Reading a nanobody interface one mutant at a time

The target is a Knr4/Smi1-like domain-containing protein from the Rhizobium/Agrobacterium group: MLGRLRHGYQLPGASLSEIEACEASISIILPEDYKAFLRISNGFNDEVGQGYLVLWSVAELAKADGYELFEFQVDRFLIGSNGGPTAYGIIGGSYISIPFVFAGAWSDEVRVLGRTFDEFTRAVEAGEGS

The starting binder is a 118-residue nanobody: QVQLQESGGGLVQPGGSLRLSCIASGRTSSLVAVGWFRQVPGKERTFVSGIILITDITYYVNSVKGRFTISRDRAKNTVYLQMNSLKPEDTAVYYCAATGRRNLNSYWGQGTQVTVSS

Backbone model:
């Protein structure tokens, strides 16, 4: 497990069946490295170096109405926040940040933070992800 | 599908107050944030204020801090913008917008006109 996150391991890990149920509910296969983290900690909410990281539990990830699933490209969704105005998500297997509310197209507001969970959390640790 | 309906706009003198409402209906359980934007004719929409529905954390553009307050009534699925100490430069069409957890597109209301003039 990444040392930058060890302080925040206050949540029990999600079971494999809970993660699979979440994936089925949202019709998305989560990245393997993110699922490995969820099995250790079912969410996160703490400072990480220069940043702040909130990752939602599998129960929170599974909250959706079916209408949004039909509108989505199934490869993009939110997973948490910086505890403030910035959301974190996954698009096309990459970890991204985006303002929670924005005026333009989402594609103009997205910032790619990394292609792996390690790269993503390192970016958050460095204070990136505005 | 989520529908947003703004209300509460109008004409007010400088120094006055208005309270805008944004009522959300439809499949609102997936919403994670609501914000207010404003648009002056001939210019782009600009951010005014936002609230994160999971945490109730609020944030504001600097020009309205201390004058505007965003809040919500969870039972009524309504977000409010209390606008105090209004100035002529606050004159705009105000829009509410909501962001879904999986749909990165914002849902938008129709807008409500706020006019501040003597």

Residues are numbered sequentially along each chain, without an antibody numbering scheme. Every structure and binding effect described here is computed, and none is measured.

In the starting model, the target's Phe100, Val101 and Phe102 form a hydrophobic patch covered by the nanobody's CDR1, CDR2 and framework. CDR2 also reaches the target's Trp56, Gly84 and Pro85. CDR3 lies across a mixed surface that includes the target's Lys63, Glu68, Phe72, Phe77, Leu78 and Trp106. Each mutant is built from and compared with the best design so far, the incumbent. Substitutions always refer to the binder.

The first mutant is I57T/T99Y/S106V. The binder's Ile57, in CDR2, grazes the target's Gly83 and Gly84. In CDR3, Thr99 hydrogen-bonds to the backbone of target Phe100, and Ser106 brushes target Phe102. The combination is predicted to destabilize the complex. It yields no reliable pose, so the loss cannot be traced to a particular substitution.

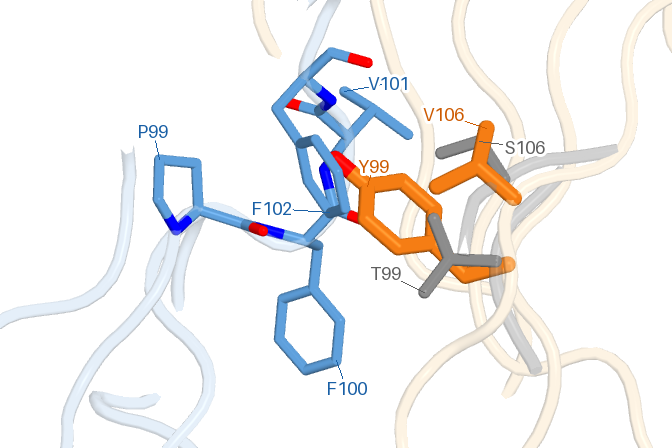
T99Y and S106V overlaid on the incumbent's pose near target Phe100, Val101 and Phe102, with old side chains gray, new ones orange and target residues blue. Each close-up shows one of several predicted models, with close polar atoms joined by dashes; the text goes by what most predictions agree on, which may be fewer bonds.

A33P/G35Y alters CDR1, where Ala33 rests on the target's Phe100 and Gly35 just reaches its Val101. The result is a predicted loss, with the binder's placement left uncertain. Proline restricts the backbone and tyrosine needs far more room than glycine, so either could disturb the fit.

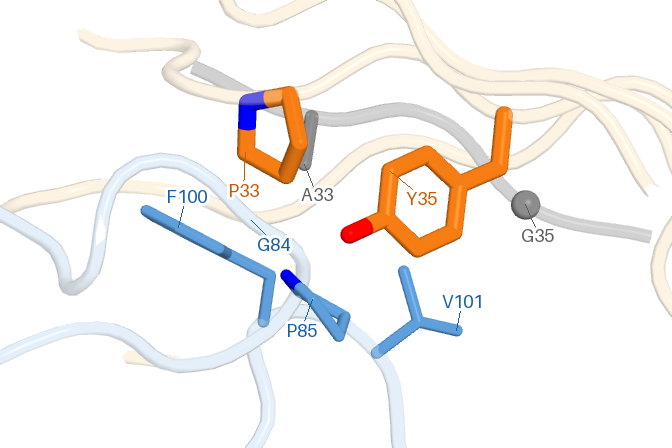
A33P and G35Y beside target Pro85, Phe100 and Val101.

I57Q changes only the CDR2 isoleucine that skims the target's Gly83 and Gly84. Predicted stability is essentially unchanged, and the incumbent stays. The glutamine hydrogen-bonds to the backbone of target Gly83, while CDR3 gains some contacts and loses others. An added hydrogen bond need not help, perhaps because it only replaces one to water.

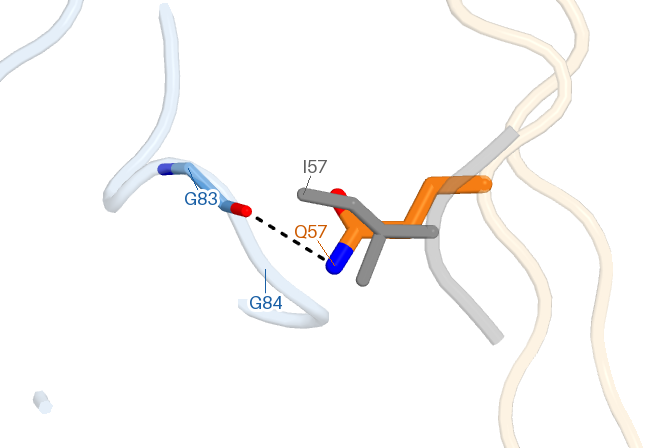
I57Q next to target Gly83 and Gly84.

In L104D, the residue replaced is a CDR3 leucine lying against the target's Leu78, Ile91 and Trp106. This substitution is predicted to destabilize the complex, and no dependable pose emerges. The likely reason is that aspartate gives up hydrophobic contact and brings a charge that is costly to bury among these side chains.

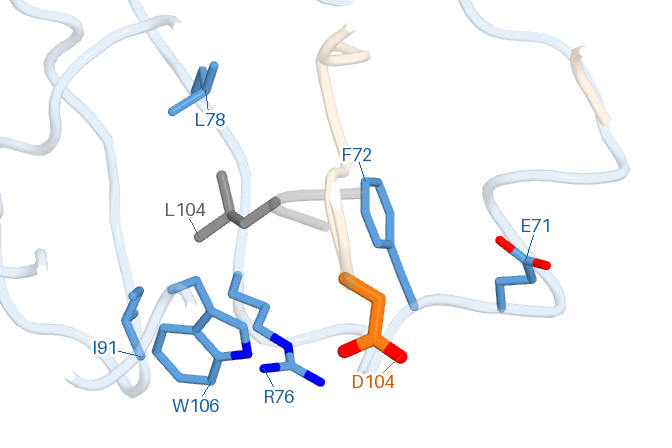
L104D overlaid on the incumbent's pose, with target Leu78, Ile91 and Trp106.

T99Y/R101F/N103T reworks CDR3. Thr99 bonds to the backbone of target Phe100, Arg101 lies along target Lys63 and bonds to the backbones of that residue and Glu60, and Asn103 contacts target Glu68 and Phe72. A predicted gain makes this mutant the incumbent. Tyr99 covers the target's Phe100 to Phe102 and bonds to the Phe102 backbone. Phe101 settles against target Trp56, Ala64 and Leu78, while Thr103 makes only glancing contact. Trading a positive charge beside a lysine for a ring on a nonpolar surface plausibly helps, although the individual effects are not separated.

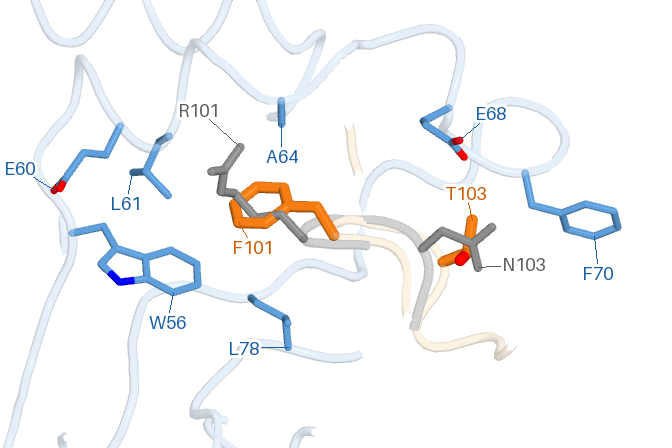
R101F and N103T with target Trp56, Ala64, Glu68 and Leu78.

Y59F/F101W exchanges aromatic residues. Tyr59 in CDR2 sits on the target's Pro85, and Phe101 in CDR3 on its Trp56, Ala64 and Leu78. The pair is predicted to stabilize the complex and is carried forward. Phe59 keeps target Pro85 and adds Val101, whereas Trp101 keeps target Trp56 and Ala64 but leaves Leu78. Shedding the hydroxyl may suit the nonpolar surroundings of position 59, but either substitution could be responsible.

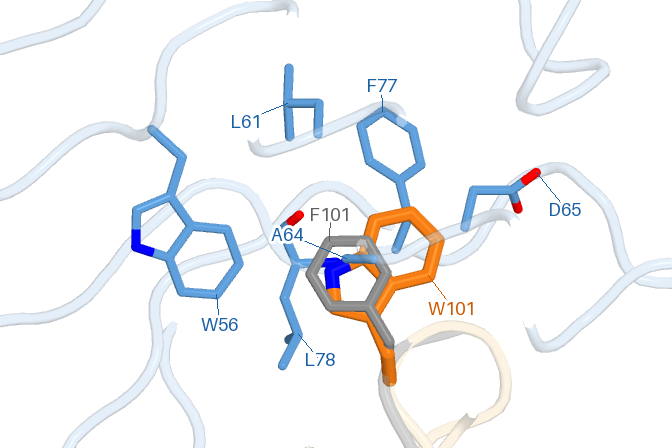
F101W among target Trp56, Ala64, Phe77 and Leu78.

I52V/T55D falls within CDR2, where Ile52 touches the target's Phe100 and Thr55 has no lasting contact. This mutant takes over as incumbent with a predicted gain. Val52 still meets target Phe100, and Asp55 lightly touches target Trp56. Elsewhere, the binder's Val32, Ile57 and Phe59 pick up the target's Leu78, Gly83 and Gly84, respectively. The smaller valine may let the neighboring residues sit closer.

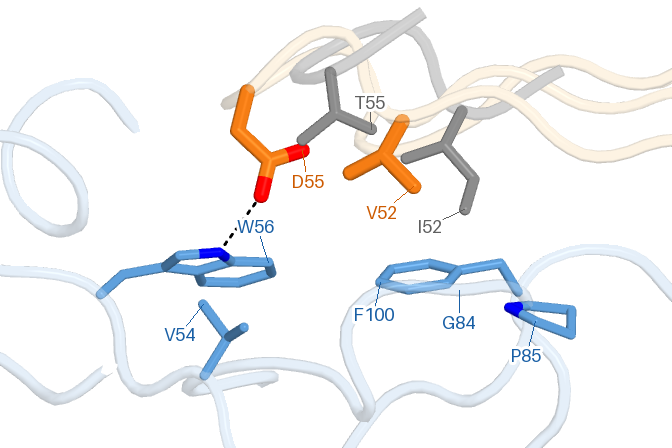
I52V and T55D near target Trp56, Gly84 and Phe100.

Y107F removes the hydroxyl from a CDR3 tyrosine that hardly reaches the target's Glu68. The prediction shows neither gain nor loss, so it is not kept. Phe107 makes no persistent contact, suggesting that this position contributes little to the interface.

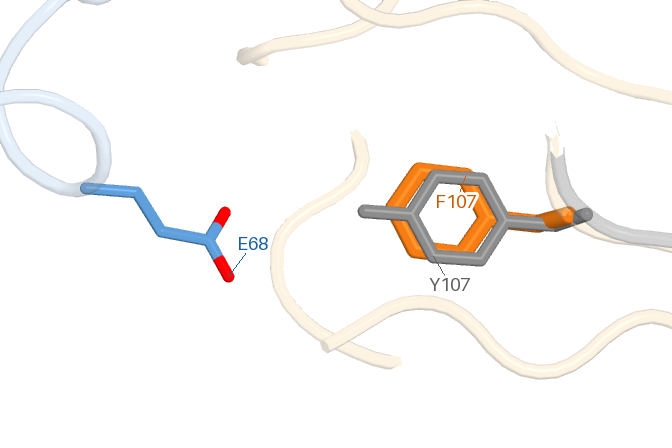
Y107F and target Glu68.

Y99T restores the original threonine in place of the tyrosine that covers target Val101 and Phe102 and bonds to the Phe102 backbone. The reversal is predicted to stabilize the complex, and it joins the incumbent. Thr99 regains its bond to the backbone of target Phe100 and touches Phe102, while the binder's Ser106 now bonds to the target Phe102 backbone. A small hydroxyl-bearing residue seems to fit this edge better. Tyr99 may therefore have been a passenger in the earlier triple mutant: a successful combination does not vouch for each member.

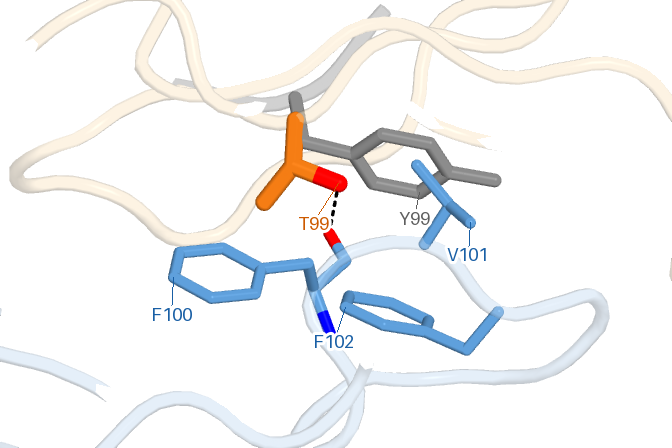
Y99T against target Phe100, Val101 and Phe102.

The next mutant is S29N/V52M/R102M. Ser29 in CDR1 hydrogen-bonds to target Asp65, and Val52 touches target Phe100. In the current model, CDR3's Arg102 bonds to the backbone of target Ile26 and runs along its Ile28, Leu69, Val74 and Phe77. The predicted loss is large. Asn29 touches target Asp65 without the hydrogen bond, and Met52 extends to target Trp56. Met102 keeps some packing and a main-chain bond to target Arg76, but loses the Ile26 bond. Methionine can mimic arginine's stalk but not its polar tip, which may matter here, as may crowding at position 52.

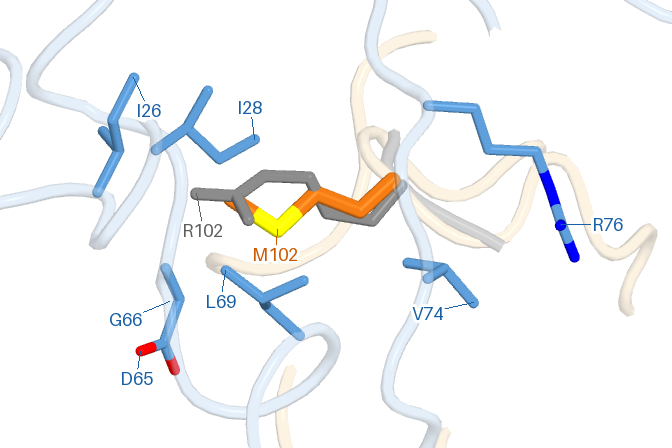
R102M with target Ile26, Ile28, Leu69 and Arg76.

A33T/F59V/T103H touches each CDR. Ala33 rests on target Phe100, and Phe59 spans target Gly84, Pro85 and Phe100. Thr103 contacts target Glu68 and bonds through its main chain to target Arg76. This set is predicted to destabilize the complex severely, with no trustworthy pose to inspect. Extra bulk at 33 or 103 and the missing ring at 59 are all possible causes.

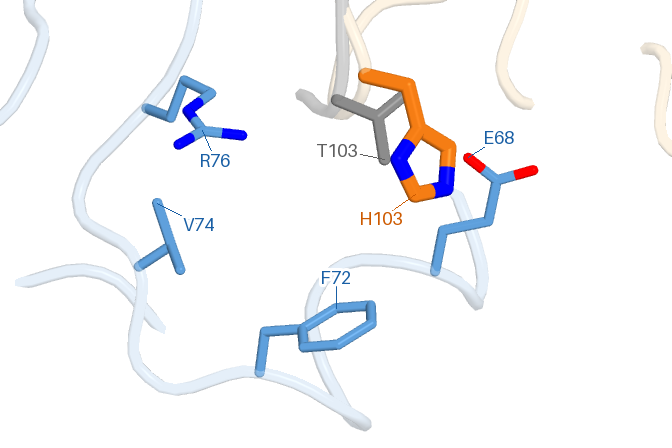
T103H near target Glu68, Phe72 and Arg76.

F59G/R102S/S106N replaces the same Phe59, the Arg102 that reaches the target's Ile26 and Phe77, and the Ser106 that bonds to the backbone of target Phe102. A large predicted loss follows. Gly59 no longer engages the target, and Ser102 retains only target Leu69 and the main-chain bond to Arg76. Asn106 preserves the serine's hydrogen bond, so stripping away the large side chains is the likelier explanation.

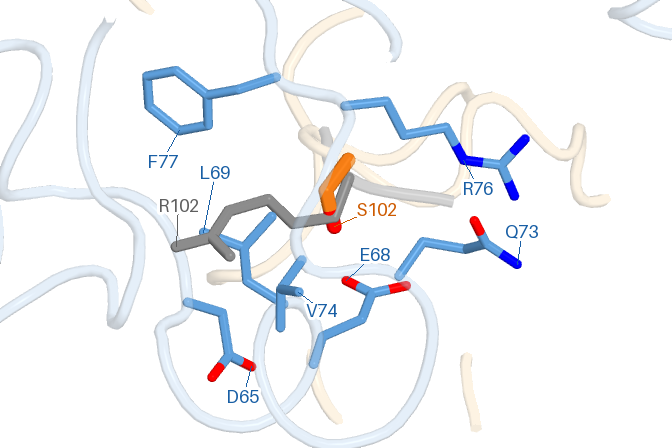
R102S with target Leu69, Val74, Arg76 and Phe77.

In S29K/I57S, the outgoing Ser29 hydrogen-bonds to the target's Asp65, and Ile57 lies on its Gly83. Predicted stability holds level, leaving the incumbent in place. Lys29 and Ser57 only skim those same partners, and the lysine forms no salt bridge despite the nearby acid. Both positions appear tolerant.

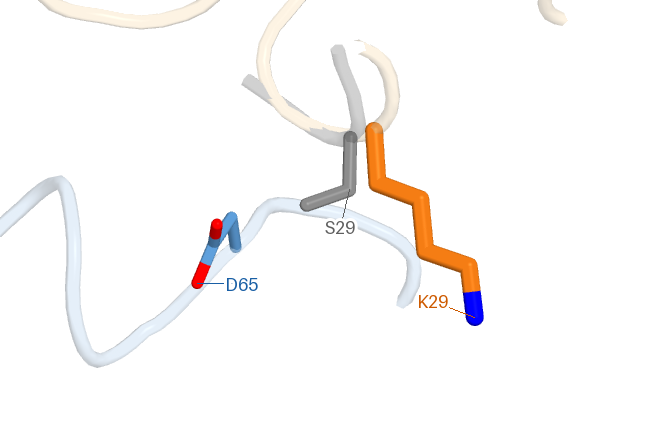
S29K beside target Asp65.

S30T/W101Y/L104W spans CDR1 and CDR3. Ser30 brushes the target's Asp65 and Glu68. Trp101 now lies among target Ile26, Ile28, Ala64, Phe77 and Leu78, bonding to the Leu78 backbone, and Leu104 touches target Arg76, Leu78 and Trp106. The mutant brings a predicted gain and becomes the incumbent. Thr30 leans on target Glu68, and Tyr101 keeps the Leu78 bond. Trp104 adds the target's Phe77, Ile96, Ile98 and Val110, while the binder's Arg102 gains a salt bridge to target Asp65. Fuller occupation of the hydrophobic pocket at 104 is an attractive explanation and fits the aspartate result, though the tryptophan is not tested alone.

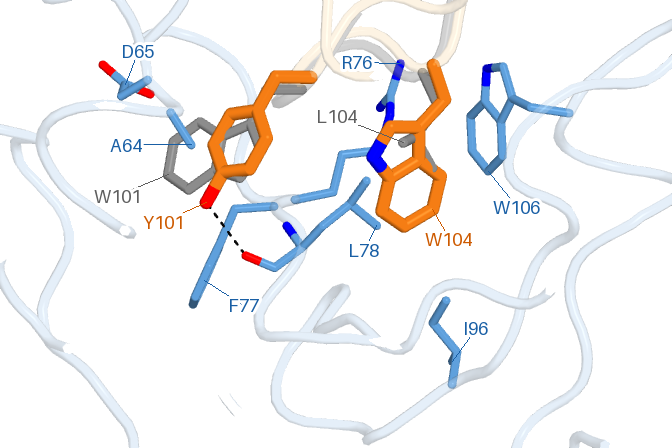
W101Y and L104W with target Ala64, Phe77, Leu78, Ile96 and Trp106.

V52F/D55E enlarges CDR2's Val52, which touches target Phe100, and Asp55, which by now hydrogen-bonds to target Trp56. It is predicted to destabilize the complex substantially. Phe52 reaches the target's Trp56 and Ser81 as well, and Glu55 keeps the hydrogen bond but approaches the like charge of target Glu60. The binder shifts, and its Arg27 loses a salt bridge to target Glu68. Crowding and repulsion may together outweigh the added contact.

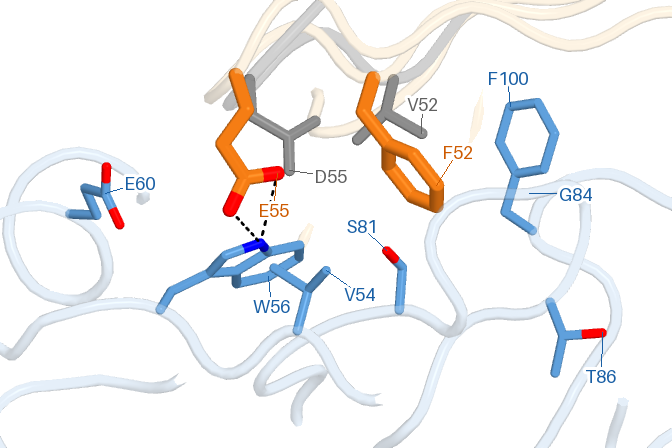
V52F and D55E near target Trp56, Glu60, Ser81 and Phe100.

A97D/T99N alters the base of CDR3. Ala97 grazes the target's Val101, while Thr99 bonds to its Phe100 backbone and touches its Phe102. Here the predicted loss is large. Asn99 reproduces the threonine's contacts, and Asp97 only brushes target Val101 and Phe102. Farther off, the binder's Asp55 loses its bond to target Trp56. The local contacts explain little, although a carboxylate beside the hydrophobic patch could be costly.

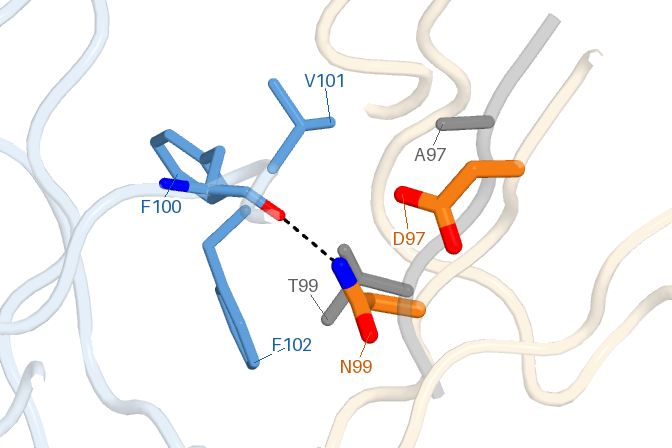
A97D and T99N with target Phe100, Val101 and Phe102.

T103K replaces the CDR3 threonine whose main chain bonds to the target's Arg76. The substitution is predicted to destabilize the complex. Lys103 lies against target Phe72, the main-chain bond disappears, and the binder's Thr99 and Arg102 lose packing against target Phe102 and Asp65, respectively. Since lysine has the same backbone atoms, its long side chain probably acts by displacing the loop.

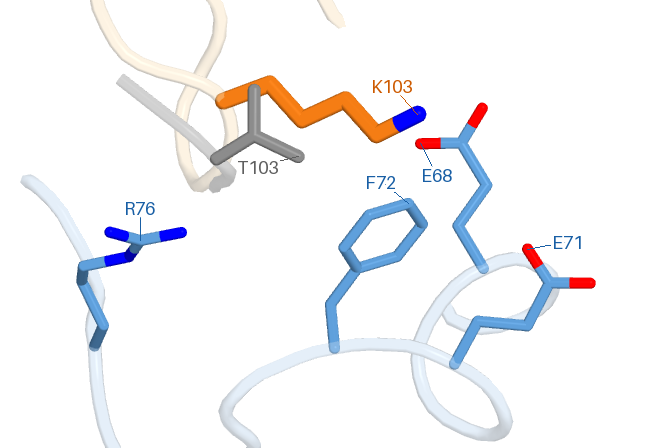
T103K among target Glu68, Phe72 and Arg76.

The best design overall is the last incumbent, which carries S30T/I52V/T55D/Y59F/R101Y/N103T/L104W. It shows a large predicted gain over the start, and its interface is modelled with confidence.

Its sequence is: QVQLQESGGGLVQPGGSLRLSCIASGRTSTLVAVGWFRQVPGKERTFVSGIVLIDDITFYVNSVKGRFTISRDRAKNTVYLQMNSLKPEDTAVYYCAATGYRTWNSYWGQGTQVTVSS

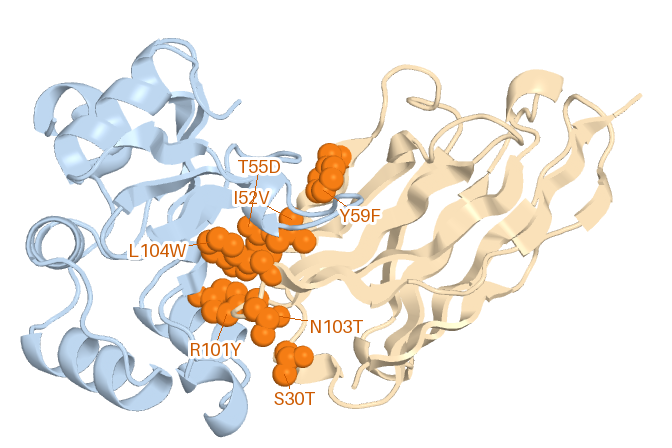
The whole final complex, with the target pale blue, the binder pale orange and side chains that differ from the start as orange spheres.

For this target, the predictions favor a CDR3 that combines hydrophobic packing with hydrogen bonds to the target's backbone. Binder position 104 suits a large nonpolar residue, with tryptophan in the best design, against target Leu78, Ile96, Ile98 and Trp106. Position 101 suits an aromatic ring near target Ala64 and Leu78. Arginine at 102 supplies a long stalk, backbone bonds and a salt bridge to target Asp65. Threonine is favored at 99, bonding to the target Phe100 backbone, and at 103, beside target Arg76.

Around the target's Pro85 and Phe100 to Phe102, the predictions favor small residues at binder positions 33 and 35, valine at 52, and phenylalanines at 37, 47 and 59. The short Asp55 suits the edge of target Trp56. Binder positions 29, 57 and 107 tolerate the alternatives tried.

The clearest things to avoid, each predicted from a single substitution, are aspartate at 104, lysine at 103 and tyrosine in place of threonine at 99. Combined mutants also argue, less directly, against replacing Arg102, shrinking Phe59, enlarging 33, 35 or 52, placing an acid at 97, or extending the one at 55 toward the target's Glu60.